Client: One arginine stands out at this site on Immunity protein 21, from Streptosporangiales: it is the only helical residue among strands and loops. I have an 89-residue minibinder to go with it.

Target: MSEAPIAFGFVAHYAGRSYAAALSGDPEEVVLFSEEPVEGFTAAAGYWRRTVPRTDLSWLVLVRTVASFGGEPCVVLDEDDDGLHIAYTGHNGLKAEALGYWPVDHGAYEVVVPREEVLSIRVERVPVPLPPEPEREG

Starting binder: EYYEIYYIIAETLIFPMRRALRDLGLEDSEYLFDLLYKYILVIVRGYYYDDDDYYFYDILEEFDEEELEELKELFERLQFYPWRRRRRR

Here is the predicted structure of the unmutated complex.
């Protein structure tokens, strides 16, 4: 919590370890990342990466920091000297505008607000199902 | 319903990717942002569905293989950017 108060991104479990991850442009693949050298990973500009089959993962989750602002749901994208950068995750653009959000794209609303105005800040882990299993028995 | 999960993923990805585009100096490219958003929808849908969705793949038919590879690499980098950025300032 205090070590990583704003978390946002994919995490995958592969071969007994957890890695930061990305969805690949090929939906059958996932890219794993590491800040340190790992066997089987390829060096890039300041980090290491490896593309693996999606089916080789034990699990895949999206980690995000969720919160409430003005009684409405949001996600926290970043924190800097100006405050918390939040994005609206409700479904009512009129409420977003009334709360002072700025439309940054069709249906996308963001704003920077003082941290003390953002409540119930917590990290949420959203499971990304690997291809659905028909059943759990063989 | 299943639409909540894939919708949450697609909707959530758009925010960090838009922010990453801005941090990379690409925010003025409305075309690029729209393209990445459509690409996100195709990738997330591919994770949940086995068959091709003709309407989604129509969006990608406008690009040659080199353009798609460049877009794929950008998309992957944008997803890792928030993790790296946390300690850079």
């Amino acid at each position: 919590m205090s070590e990583a108060p704003i978390a946002f991104g994919f995490v995958a479990h592969y071969a007994g370890r957890s890695y930061a991850a990305a969805l690949s442009g090929d939906p059958e693949e996932v890219v794993l990342f590491s800040e340190e050298p790992v066997e089987g990973f390829t060096a890039a500009a300041g980090y290491w990466r490896r593309t693996v089959p999606r089916t080789d993962l034990s699990w895949l989750v999206l980690v995000r920091t969720v919160a409430s602002f003005g009684g409405e749901p949001c996600v926290v994208l970043d924190e800097d000297d100006d405050g918390l950068h939040i994005a609206y995750t409700g479904h009512n653009g009129l409420k977003a505008e009334a709360l002072g959000y700025w439309p940054v794209d069709h249906g996308a609303y963001e704003v920077v607000v003082p941290r003390e105005e953002v409540l119930s800040i917590r990290v949420e882990r959203v499971p990304v199902p690997l291809p659905p299993e028909p059943e759990r028995e063989g | 319903e299943y639409y909540e999960i894939y919708y949450i993923i697609a909707e959530t990805l758009i925010f960090p990717m838009r922010r990453a585009l801005r941090d990379l100096g690409l925010e003025d490219s409305e075309y690029l942002f729209d393209l990445l958003y459509k690409y996100i929808l195709v990738i997330v849908r591919g994770y949940y569905y086995d068959d091709d969705d003709y309407y989604f793949y129509d969006i990608l038919e406008e690009f040659d293989e080199e353009e798609l590879e460049e877009l794929k690499e950008l998309f992957e980098r944008l997803q890792f950017y928030p993790w790296r950025r946390r300690r850079r300032r």

Consultant: That is the target's Arg54. Every structure and binding effect here is predicted by computation, not measured in a laboratory.

Client: What does Y47M, in the binder's second helix, do?

Consultant: Predicted binding is about unchanged. Binder Tyr47 rests against target Arg54. Methionine keeps that contact, adds a backbone hydrogen bond to it and reaches target Leu23, without apparent benefit. The start remains the best design so far.

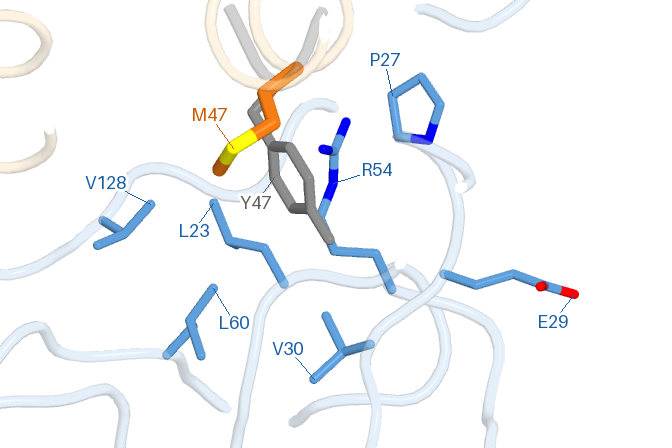
Y47M near target Leu23 and Arg54, with the old side chain gray, the new one orange and target residues blue. These views use one predicted model apiece and draw its polar contacts as dashes; the text goes by what most predictions agree on, which may be fewer bonds.

Client: And I43E in helix 2, with F75Y, Q79V and R84S in helix 4?

Consultant: Computed binding holds level, so none is kept. Binder Glu43 and Tyr75 gain hydrogen bonds to the target's backbone at Gly25 and Leu23, while Val79 and Ser84 lose backbone bonds and only graze the surface. The changes may cancel.

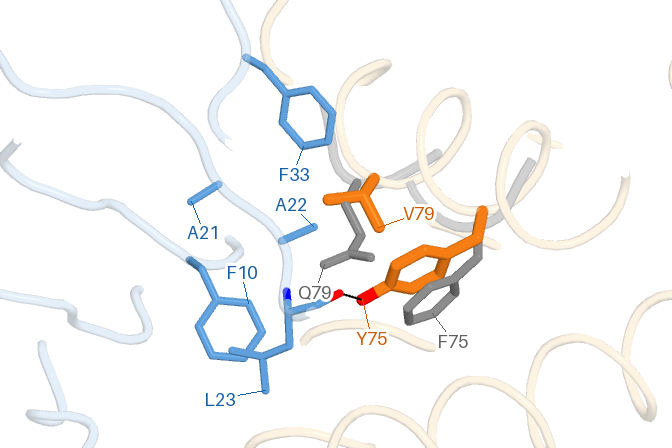
Q79V and F75Y near target Ala22, Leu23 and Phe33.

Client: What about Y47V?

Consultant: It comes out behind in the prediction. No reliable bound arrangement emerges, so contacts cannot explain it. Short, branched valine may lack the reach of tyrosine or methionine, and it suits helices poorly.

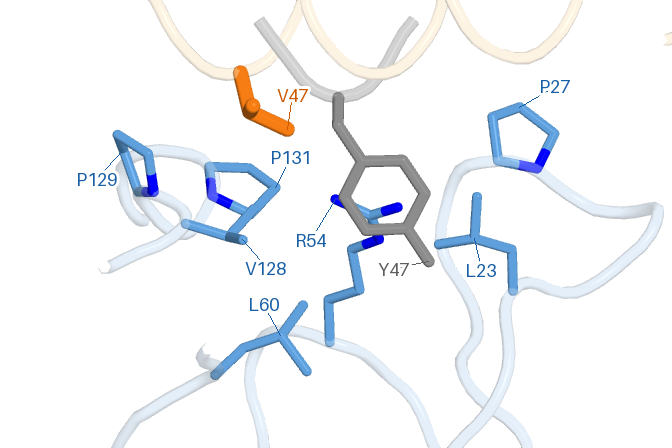
Y47V near target Leu23, Arg54 and Val128.

Client: Suppose Y47L comes with K72L, E76A and Q79R in helix 4?

Consultant: Predicted binding hardly moves, and we keep the start. The binder shifts, and its Leu47 trades target Arg54 for Leu23 and Val128. Binder Ala76 gives up a salt bridge to target Arg49, while Leu72 meets target Val31 and Arg79 bonds to target Phe8's backbone.

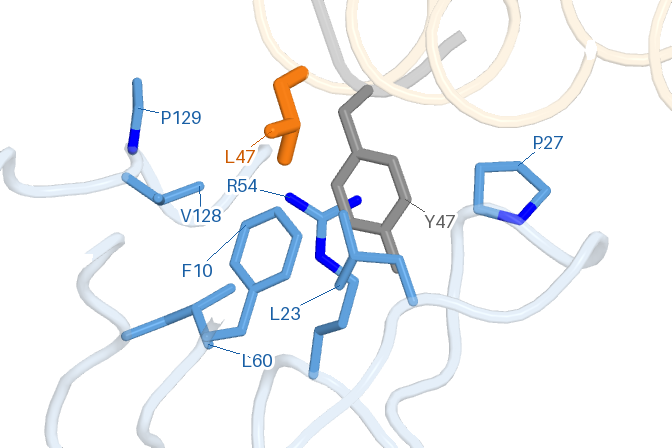
Y47L near target Leu23, Arg54 and Val128.

Client: How do F33I and I43M, both in helix 2, fare?

Consultant: Computed binding goes down. Binder Ile33 loses phenylalanine's contact with target Asp105, and Met43 keeps target Leu23 but leaves Gly25. The whole binder moves, and neither edit can be blamed separately.

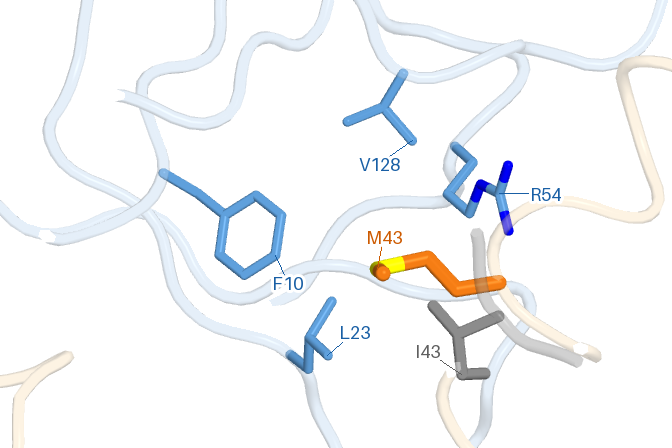
I43M near target Leu23 and Arg54, with the old binder laid onto the new pose.

Client: What of F33L, Y47M and P82L?

Consultant: They come out ahead in the prediction, and all three enter the best design so far. Binder Met47 now nestles among target Leu23, Pro27, Arg54 and Val128, a largely greasy pocket suited to a flexible side chain. Leu82 lies against target Phe8, which proline only brushed, and may steady helix 4. Leu33 makes no lasting contact. Y47M alone is neutral, so the gain seems to need its companions.

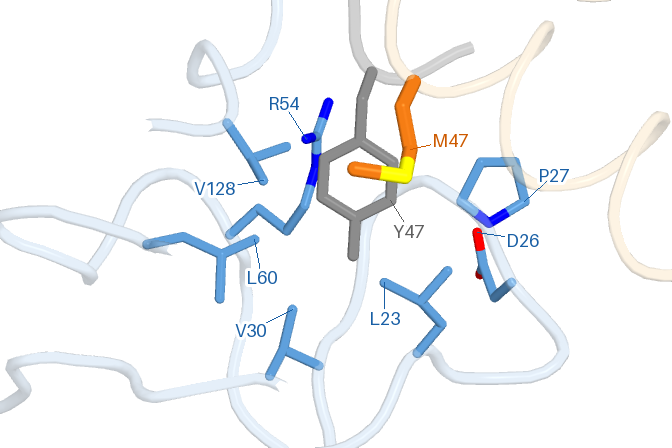
Y47M among target Leu23, Pro27, Arg54 and Val128.

Client: Take F15W in helix 1, with K72R, Q79H and F80M.

Consultant: Predicted binding is weaker. Binder Trp15, Arg72 and Met80 keep their predecessors' partners, but His79 lacks glutamine's hydrogen bond to target Leu23's backbone. Binder Glu76 also loses its bond to target Tyr47. Those polar losses could account for it.

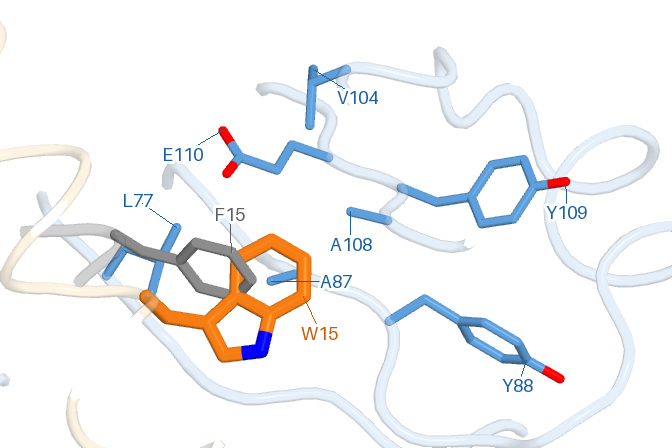
F15W near target Leu77, Ala87, Ala108 and Glu110.

Client: And E11Q and T12R in helix 1, plus F75Y and R77V?

Consultant: The set is computed to be unfavorable. Binder Thr12 fits against target Phe8 and Leu62, whereas arginine brings a positive charge beside target Arg64, and the binder shifts. Repulsion is a plausible cause, though not isolated. Binder Gln11 and Val77 touch little, and Tyr75 again bonds to target Leu23's backbone.

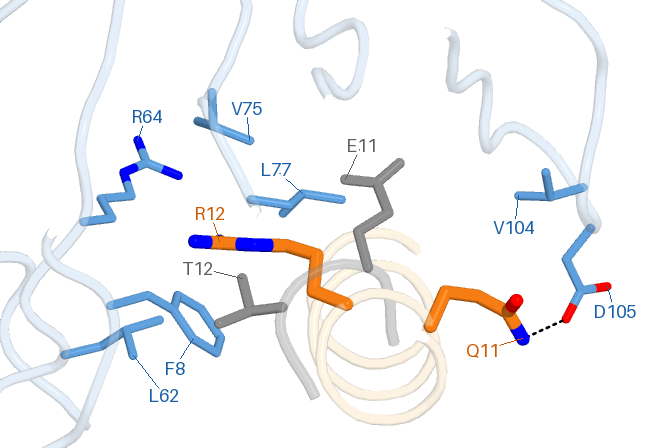
T12R and E11Q near target Phe8, Leu62 and Arg64, with the old binder laid onto the new pose.

Client: What happens with R86N, in helix 4?

Consultant: Computed binding goes up, and the edit carries forward. Binder Arg86 contacts target Ala7 and Phe8, hydrogen-bonding to the latter's backbone. Asparagine drops that bond and sits against target Ile6 and Phe8. A compact side chain may fit this loop better, but the contacts leave the reason open.

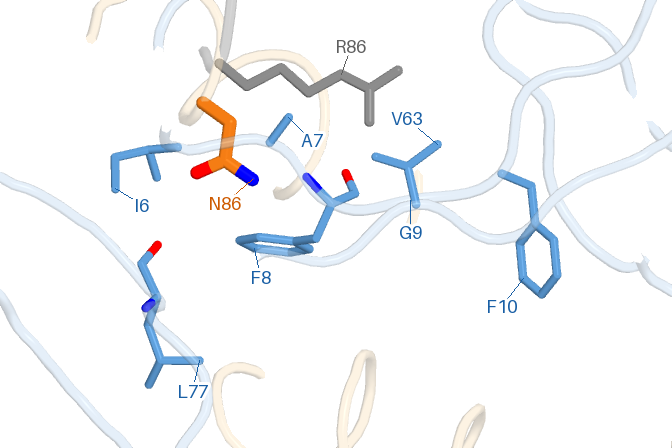
R86N beside target Ile6, Ala7 and Phe8.

Client: How about G46Y, in helix 2?

Consultant: It is predicted to diminish binding. Where glycine hardly reaches target Pro27, tyrosine leans on it and hydrogen-bonds to target Glu28. Elsewhere, however, binder Glu11 loses a salt bridge to target Arg64, and binder Ile9 leaves target Phe10. The local gain may come at a distant cost.

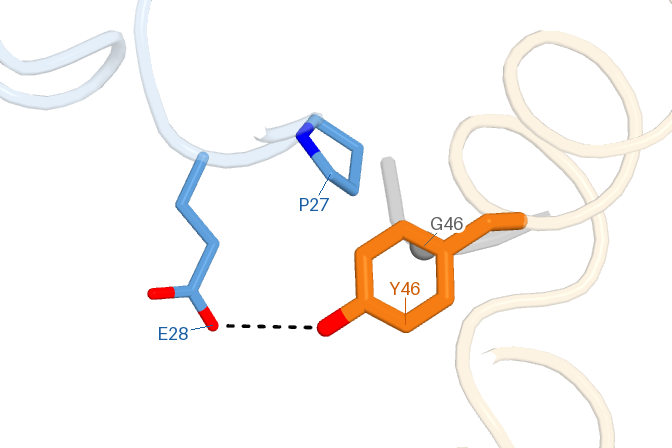
G46Y beside target Pro27 and Glu28.

Client: Consider E11Q, Q79M, L82N and N86Q.

Consultant: This candidate falls behind in the prediction. Neutral Gln11 gives up the binder's salt bridge to target Arg64, Met79 cannot bond to target Leu23's backbone, and polar Asn82 leaves target Phe8. Binder Gln86 gains backbone bonds to target Ala7 and Phe8, apparently too little compensation as the binder shifts.

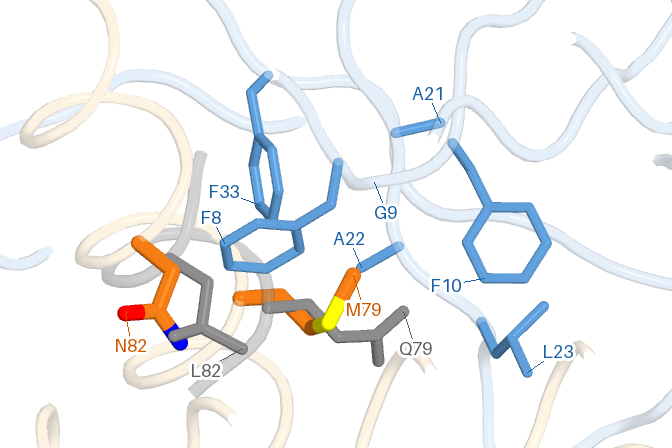
Q79M and L82N near target Phe8, Phe10 and Leu23.

Client: What does E30P do in helix 2?

Consultant: Computed binding drops. It removes a negative charge near target Asp105, which might seem helpful, but proline makes no lasting contact and tends to distort helices. That could explain why binder Ile8 and Glu11 lose hold of target Arg64.

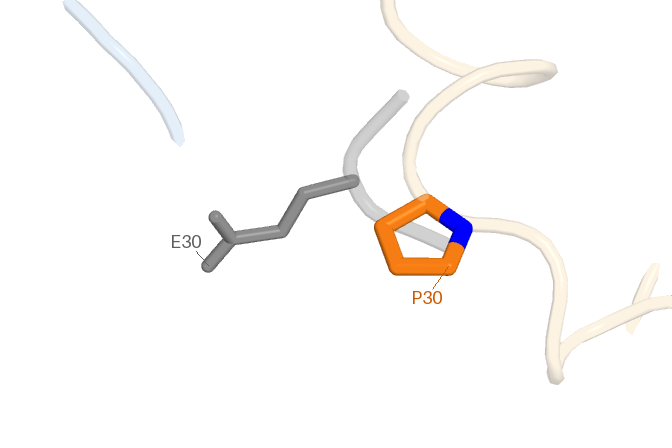
E30P, with the old binder laid onto the new pose and no target residue close enough to draw.

Client: And I9V in helix 1, with F75H, F80W and W83Y in helix 4?

Consultant: Predicted binding is stronger, and all four join the best design so far. Binder His75 keeps phenylalanine's contact with target Leu23 and adds a backbone hydrogen bond. Trp80 offers a broader ring to the same target Phe33, Glu35 and Tyr47, while the smaller Tyr83 retains target Ala20. Binder Val9 still meets target Phe10 and Leu62. The credit belongs to the group.

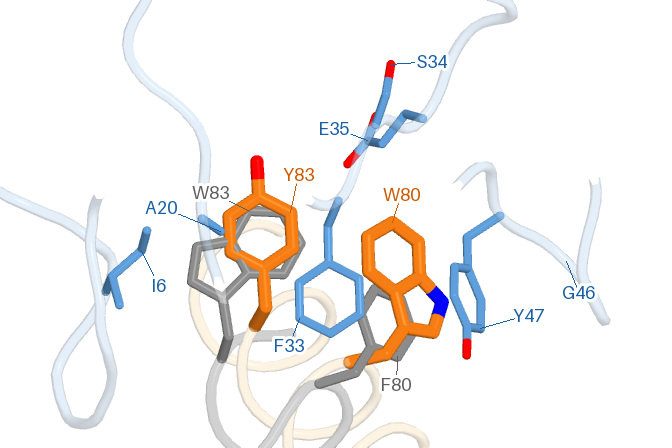
F80W and W83Y near target Ala20, Phe33, Glu35 and Tyr47.

Client: What about R19F in helix 1, with G46Y?

Consultant: The pair is predicted to boost binding, and both carry forward. Binder Arg19 forms salt bridges to target Asp78 and Asp80. Phenylalanine instead lies across target Leu77, Asp78 and His85, perhaps burying greasy surface worth more than exposed charge pairs. Binder Tyr46 again engages target Pro27 and Glu28. G46Y alone is unfavorable on the earlier design, so either R19F drives this gain or the changed background matters.

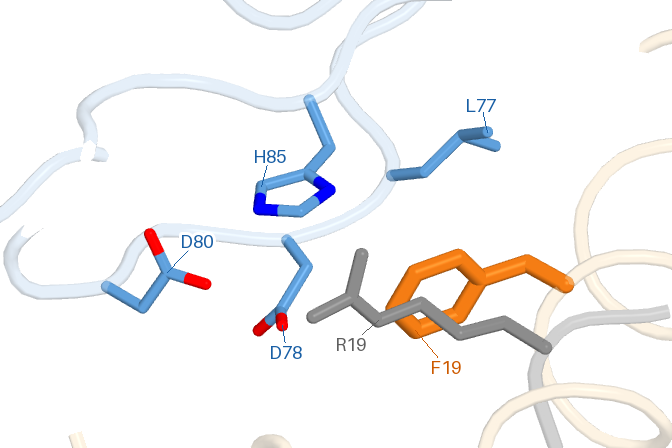
R19F near target Leu77, Asp78, Asp80 and His85.

Client: How do I43L, D52Y in a loop and L60K in helix 3 compare?

Consultant: Computed binding stays much the same, so they are left out. Binder Leu43 touches target Leu23, Gly25 and Pro27 just as isoleucine does. Binder positions 52 and 60 have no lasting target contact before or after.

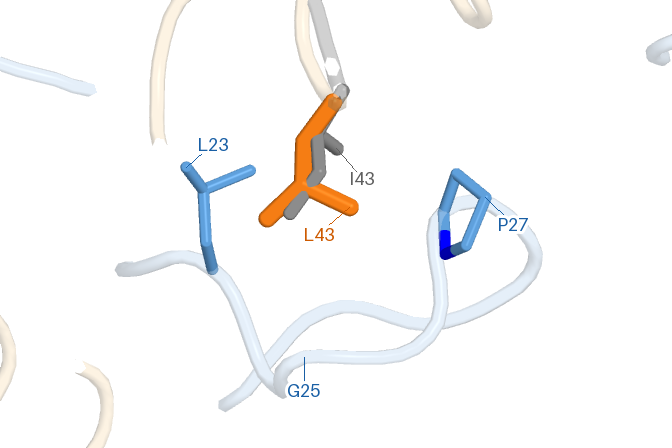
I43L beside target Leu23, Gly25 and Pro27.

Client: And I5K in helix 1, with I43L and K72E?

Consultant: Predicted binding is far weaker. Binder Leu43 loses target Gly25, though the previous candidate tolerates that edit. Binder Glu72 bonds to Gly25's backbone but puts negative charge by an acidic target loop. Binder Lys5, like isoleucine, has no steady contact, yet nearby Ile8 loses target Leu62 and Val126. I suspect the charge changes, without being able to separate them.

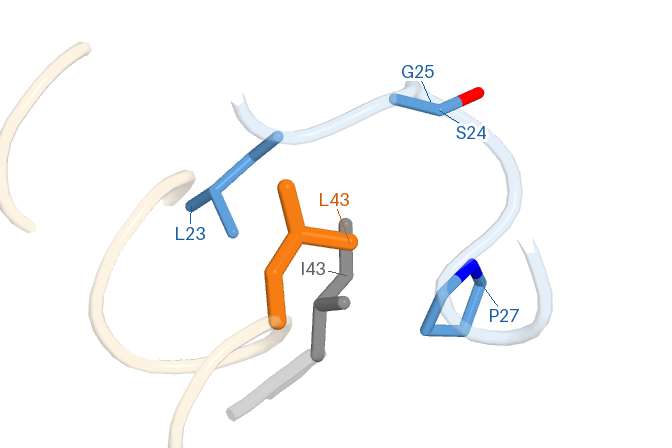
I43L near target Leu23, Ser24, Gly25 and Pro27.

Client: Which design is best overall?

Consultant: The one carrying I9V, R19F, F33L, G46Y, Y47M, F75H, F80W, P82L, W83Y and R86N. It comes out far ahead of the start in the prediction, with a confidently modelled interface.

Final binder: EYYEIYYIVAETLIFPMRFALRDLGLEDSEYLLDLLYKYILVIVRYMYYDDDDYYFYDILEEFDEEELEELKELHERLQWYLYRRNRRR

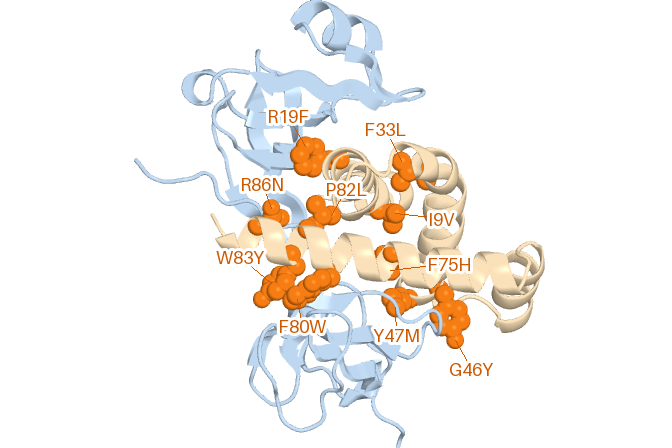
The whole final complex, with the target pale blue, the binder pale orange and side chains that differ from the start as orange spheres.

Client: So what does this target want from a binder?

Consultant: The predictions favor nonpolar cover with a few well-placed polar contacts, although much of the evidence comes from grouped edits. In binder helix 1, that means small Thr12 and acidic Glu11 by target Arg64, with aromatic Phe19 over target Leu77 and His85. In helix 2, they favor aliphatic Ile43 and flexible Met47 around target Leu23 and Pro27; Tyr46 appears to depend on context.

In binder helix 4, they favor His75 bonding to target Leu23's backbone, Glu76 pairing with target Arg49, broad Trp80 against target Phe33 and Tyr47, Tyr83 over target Ala20 and compact Asn86 by target Ile6.

They argue against valine at binder position 47, proline at 30 and, less certainly, arginine at 12 or the combination of lysine at 5 and glutamate at 72. An extra hydrogen bond does not by itself ensure stronger predicted binding.